Q: The target is an HPt domain-containing protein from Pirellulaceae: MIKSKQLIPRFAEAISRLGGDEGLLREMAAITSADLPEVINETDQALCAGKSDQAASGLHKLKGMLSTFETGGATIEIEEMLSFARHREVAKAKTKFDHHRSEIDELVAEIALIATESFCGSGFQPALPIRFRKP

The starting binder is a nanobody: QVQLVESGGGSVQAGGSLRLSCAASGVTGTIIAMGWFRQAPGKQREFVAAITVALGTTYYADSVKGRFTITRDNAKNTMYLQMDSLKPEDTAVYYCNAIIIGPDPTLYVYWGQGTQVTVSS

Backbone model:
Amino acid sequence: MIKSKQLIPRFAEAISRLGGDEGLLREMAAITSADLPEVINETDQALCAGKSDQAASGLHKLKGMLSTFETGGATIEIEEMLSFARHREVAKAKTKFDHHRSEIDELVAEIALIATESFCGSGFQPALPIRFRKP
Amino acid sequence: QVQLVESGGGSVQAGGSLRLSCAASGVTGTIIAMGWFRQAPGKQREFVAAITVALGTTYYADSVKGRFTITRDNAKNTMYLQMDSLKPEDTAVYYCNAIIIGPDPTLYVYWGQGTQVTVSS
């Protein structure tokens, strides 16, 4: 049984795909949150520089990371960006990336909020920063 | 260094209202979300509310929906929790947090030190 307590309504479909395992979703969110900022930054830099292969690689990685949590919305838009980058239309990919950046940032924030609940469950330290699970 | 300072806690009678504030200072990166958690004596901490920065989406625990309202002043890096129709079971230490992407670029979670809310019958 899936109980939607907090941020969970956004990710109900993701939880269902994981067999109802909210704990697994939270663990995956912690892992994903550790890597997301770097992948987004590298993807944006490749798009800005017009580097089709690097942009396609970053967009593919970003799509894979986010698809665990949501299969529509932002991830559909990333797939279209990836198509542009693979066809050497990097300027179109960049334009679409910028247009949807707020939606991507939103999803990143929501994934991180779920991961924050996982960290709190393992040990609460209100006065100190907590890095996500990357060393 | 990033610091989160809660204020606005206190004691009220059941049915009363309080407004909590959480001010972030020393931020060298980008705040992407802020939230409130609470911990009552002898209980595990629980999520109360959160707000995202990009689209301003709000989330609430079922136990506070319709009674609590989270808002954020973008210009001040300050988040508010308006708490209406307070019940004795809302008694807890309330902690704010912020999720920040630093310049390295790594996600960090920062926490305030907490503010006590006491609701008496």

Where do they meet?

A: With each chain numbered sequentially, rather than by an antibody scheme, the binder lies along the target's helical stretch from D105 to C120. CDR2 meets target E106 and E110, CDR3 reaches target S33, P37 and the loop from P129 to F132, and framework residues cover target C120 and F124. All structures and binding effects here are computed, with none checked by experiment.

Q: What does L55N do in CDR2, where leucine rests against target E106 and makes a backbone hydrogen bond to it?

A: It gives a predicted gain and becomes the running best. Asparagine keeps both interactions, so the contacts do not explain the difference. A polar side chain may simply suit these acidic surroundings better.

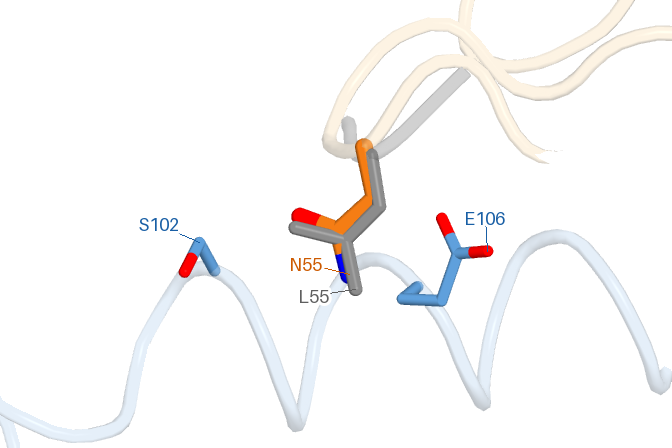
L55N near target S102 and E106, with the old side chain gray, the new one orange and target residues blue. Only one of the repeated predictions is pictured each time, with dashes for its possible hydrogen bonds; the discussion ignores those that don't recur across predictions.

Q: In CDR3, Y110 lies against target P129. How does Y110H fare?

A: This is a predicted gain too, and it is carried forward. Histidine still touches P129, while binder V109 picks up target T116. The smaller ring may let its neighbor settle closer to the helix.

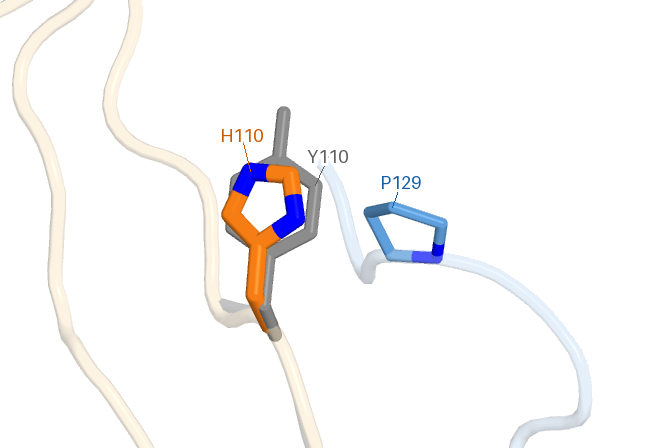
Y110H beside target P129.

Q: What about A54G+Y108H? Binder A54 touches target E106, and Y108 leans on target R131.

A: The pair brings a predicted loss and is dropped. G54 only grazes E106, while H108 stays against R131 and adds a hydrogen bond to it. Binder L107 loses its backbone hydrogen bond with target F132, and V109 leaves target T116. Glycine may loosen CDR2, but this design cannot separate the two substitutions.

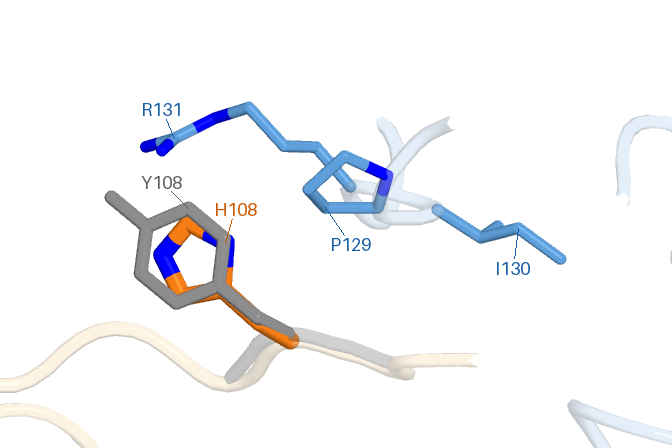
Y108H with target P129, I130 and R131.

Q: Besides that backbone bond, L107 in CDR3 nestles against target S33, P37 and F132. What happens with L107D?

A: The predicted loss is large, so leucine stays. Aspartate trades those contacts for a salt bridge with target K134, and the pose shifts. Binder I32 and A54 find new contacts, but A33, P105 and Y108 part from target L113, N41 and R131, respectively. A short, charged side chain probably cannot fill this mostly nonpolar patch.

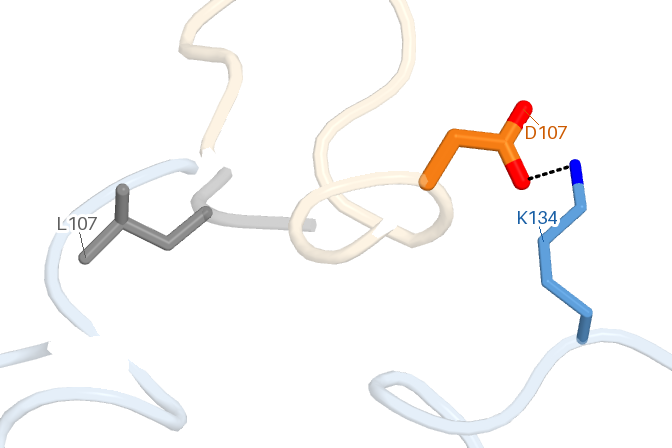
L107D and target K134, with the old binder overlaid on the new pose.

Q: Y59 in CDR2 touches target I8 and E110, and hydrogen bonds to the latter. What comes of Y59L?

A: A large predicted loss, leaving the running best unchanged. The variant cannot be placed reliably, so its contacts are unknown. Leucine lacks both the aromatic ring and the hydroxyl that can bond to glutamate, and either could matter.

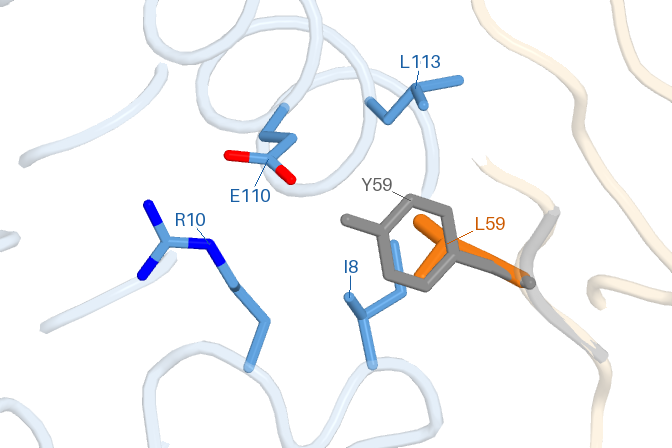
Y59L overlaid on the earlier design's pose, with target I8, R10, E110 and L113.

Q: And Y108V, replacing the CDR3 tyrosine that lies along target R131?

A: That design is set aside with a large predicted loss. Valine still touches R131, but the pose moves, separating binder T52 from target A109, P105 from target N41, and T106 from target R131. A flat ring may support the arginine in a way that a short, branched side chain cannot.

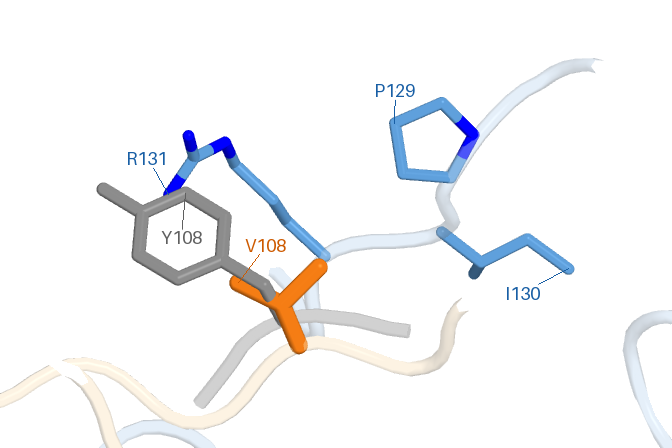
Y108V beside target P129, I130 and R131.

Q: How about N55K+L107M? N55 contacts target E106, while L107 sits against target S33, P37 and F132.

A: Together they yield a predicted gain and join H110 in the running best. Both keep the old contacts and backbone hydrogen bonds. K55 adds target E103, M107 adds target A112, and binder A54 now touches target D105. Lysine plausibly complements the acidic patch, while flexible methionine reaches further across the nonpolar one, though neither can be credited alone.

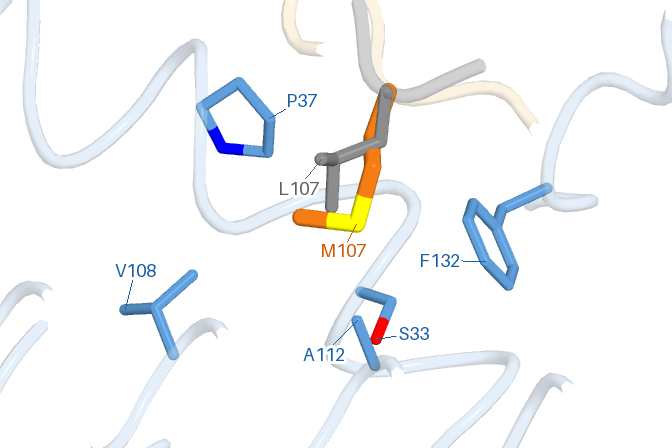
L107M among target S33, P37, V108, A112 and F132.

Q: I99 in CDR3 covers target A112 and L113. What is the effect of I99D?

A: It causes a large predicted loss, and isoleucine is retained. No dependable pose emerges from which to read new contacts. The likely cost is pressing a charge against a hydrophobic helix face, where it gives up water without finding a partner.

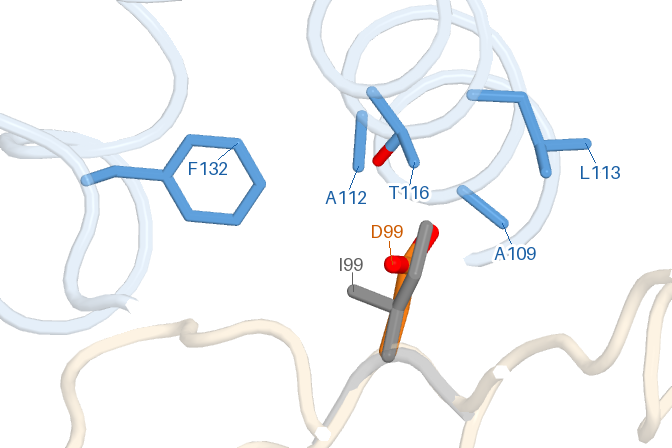
I99D overlaid on the earlier design's pose, with target A109, A112, L113, T116 and F132.

Q: What does P105N do, given that this CDR3 proline meets target P37 and N41?

A: Predicted binding is essentially unchanged, so the running best keeps proline. Asparagine holds both contacts and adds target E38. The proline ring seems dispensable, and an extra contact need not bring a benefit.

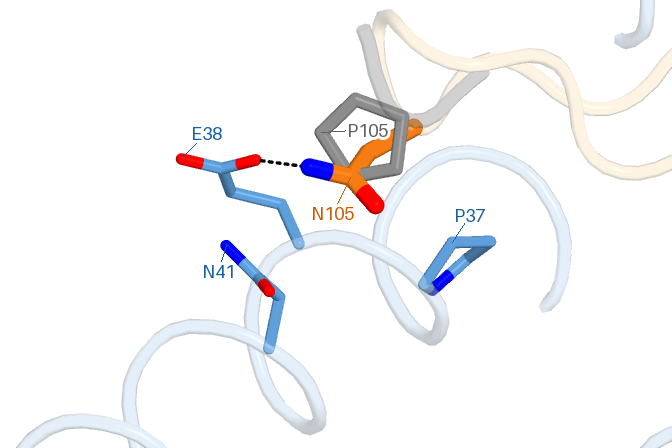
P105N with target P37, E38 and N41.

Q: M107 touches target S33, P37, A112 and F132. V109 touches target T116 and F132, and its backbone bonds to that of target I130. What about M107F+V109M?

A: The result is a large predicted loss, and neither is kept. Both backbone bonds survive. F107 adds target V108, while M109 keeps T116 but exchanges F132 for target F119 and I130. Elsewhere, binder F37, A54 and I101 lose target E117, E106 and P37, respectively. The added bulk may keep the rest of the binder from seating closely, though either substitution could be responsible.

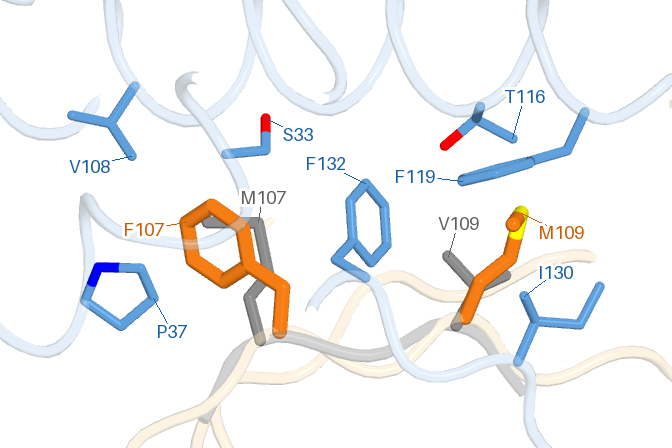
M107F+V109M with target S33, P37, V108, T116, F119, I130 and F132.

Q: In CDR2, T52 hydrogen bonds to target E106 and touches target A109, while K55 lies against target E103 and E106. How does T52V+K55A compare?

A: It shows a predicted loss and is not adopted. Valine preserves the packing but has no hydroxyl for the hydrogen bond. A55 hardly reaches E106 and lacks the backbone bond, and binder A54 loses target D105 and E106. A weaker hold on the acidic patch is the likely cause, with each substitution's share unknown.

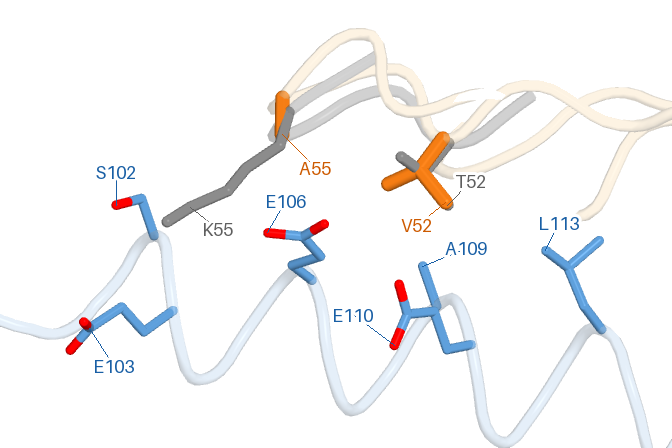
T52V+K55A with target S102, E103, E106, A109, E110 and L113.

Q: N97, at the base of CDR3, only brushes target T116. What follows from N97V?

A: The prediction is about level, and asparagine remains. Valine makes similarly scant contact with T116, so both probably sit too far away to contribute much.

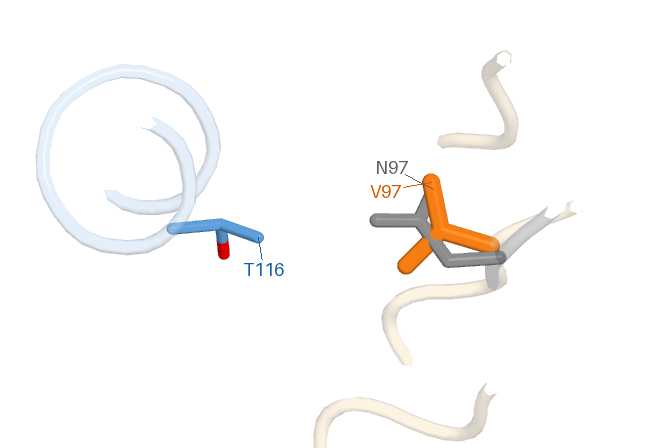
N97V near target T116.

Q: And K55R, where the binder's lysine meets target E103 and E106?

A: There is no clear predicted gain or loss, so lysine stays. Arginine retains those contacts and the backbone bond to E106, and adds a hydrogen bond to target S102. Either long, positive side chain appears to suit the site.

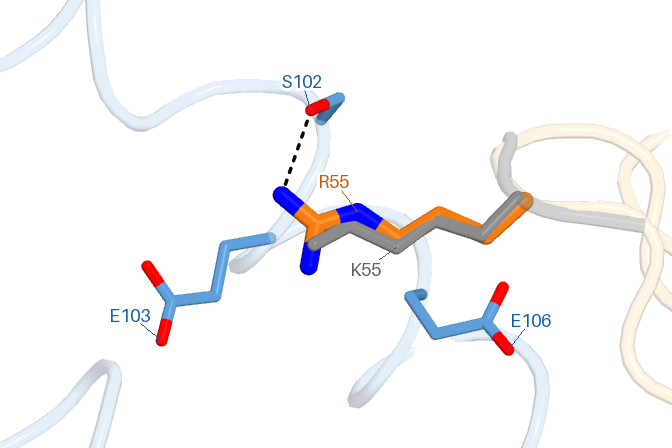
K55R with target S102, E103 and E106.

Q: Binder Y108 now touches target P129 and R131. What does Y108H do by itself?

A: It leaves predicted binding about the same and is not carried forward. Histidine keeps R131 and lets go of P129. Set beside the valine result, this suggests that a flat ring is what counts. It also points to A54G as the likelier cause of the loss with A54G+Y108H, although the running best has changed since then.

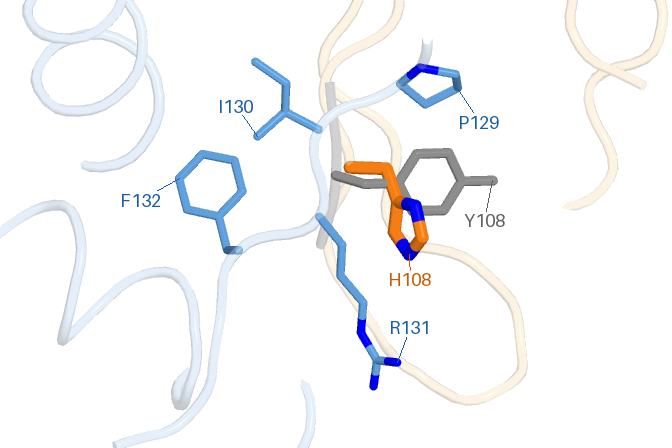
Y108H with target P129, I130, R131 and F132.

Q: T106 in CDR3 also rests on target R131. How does T106A turn out?

A: It is roughly neutral in the prediction, and threonine is kept. Alanine still reaches R131, which suggests that the hydroxyl adds little here.

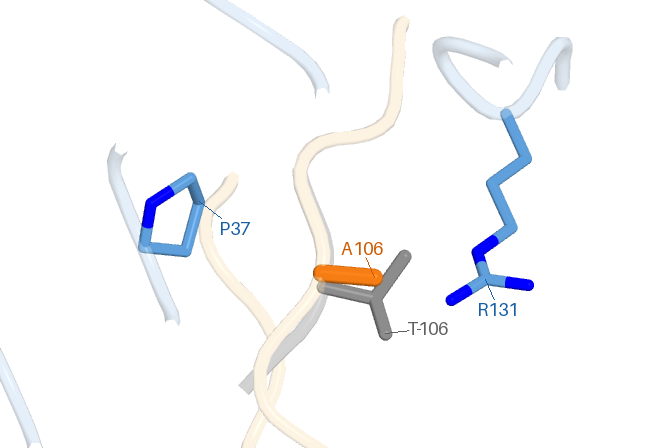
T106A with target P37 and R131.

Q: Which design is best overall?

A: The one carrying L55K+L107M+Y110H, a large predicted gain over the start with a confidently modeled interface. Its sequence is: QVQLVESGGGSVQAGGSLRLSCAASGVTGTIIAMGWFRQAPGKQREFVAAITVAKGTTYYADSVKGRFTITRDNAKNTMYLQMDSLKPEDTAVYYCNAIIIGPDPTMYVHWGQGTQVTVSS

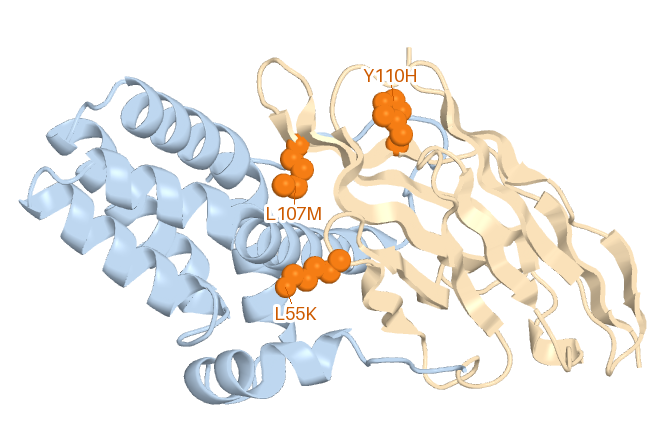
The whole final complex, with the target pale blue, the binder pale orange and the side chains of L55K+L107M+Y110H as orange spheres.

Q: So what does this target want from a binder?

A: At the acidic patch of target E103, E106 and E110, the predictions favor a polar CDR2: hydrogen bonding hydroxyls on T52, T57 and Y59, and a polar residue at 55, with lysine and arginine about equal.

On the nonpolar surface around target P37, A112, L113 and F132, they favor moderately sized hydrophobic side chains, as in binder I99, M107 and V109. Along the target's loop, they favor backbone pairing from binder 107 and 109, tyrosine or histidine at 108 against target R131, and histidine at 110 against target P129. Framework F37 and W111 also contact the target, but no substitution tests them. Binder 97, 105 and 106 tolerate the replacements tried.

The predictions argue against aspartate at binder 99 or 107, leucine at 59, valine at 108, and enlarging 107 and 109 together. They also disfavor thinning the contacts around target E106, as with T52V+K55A and probably A54G.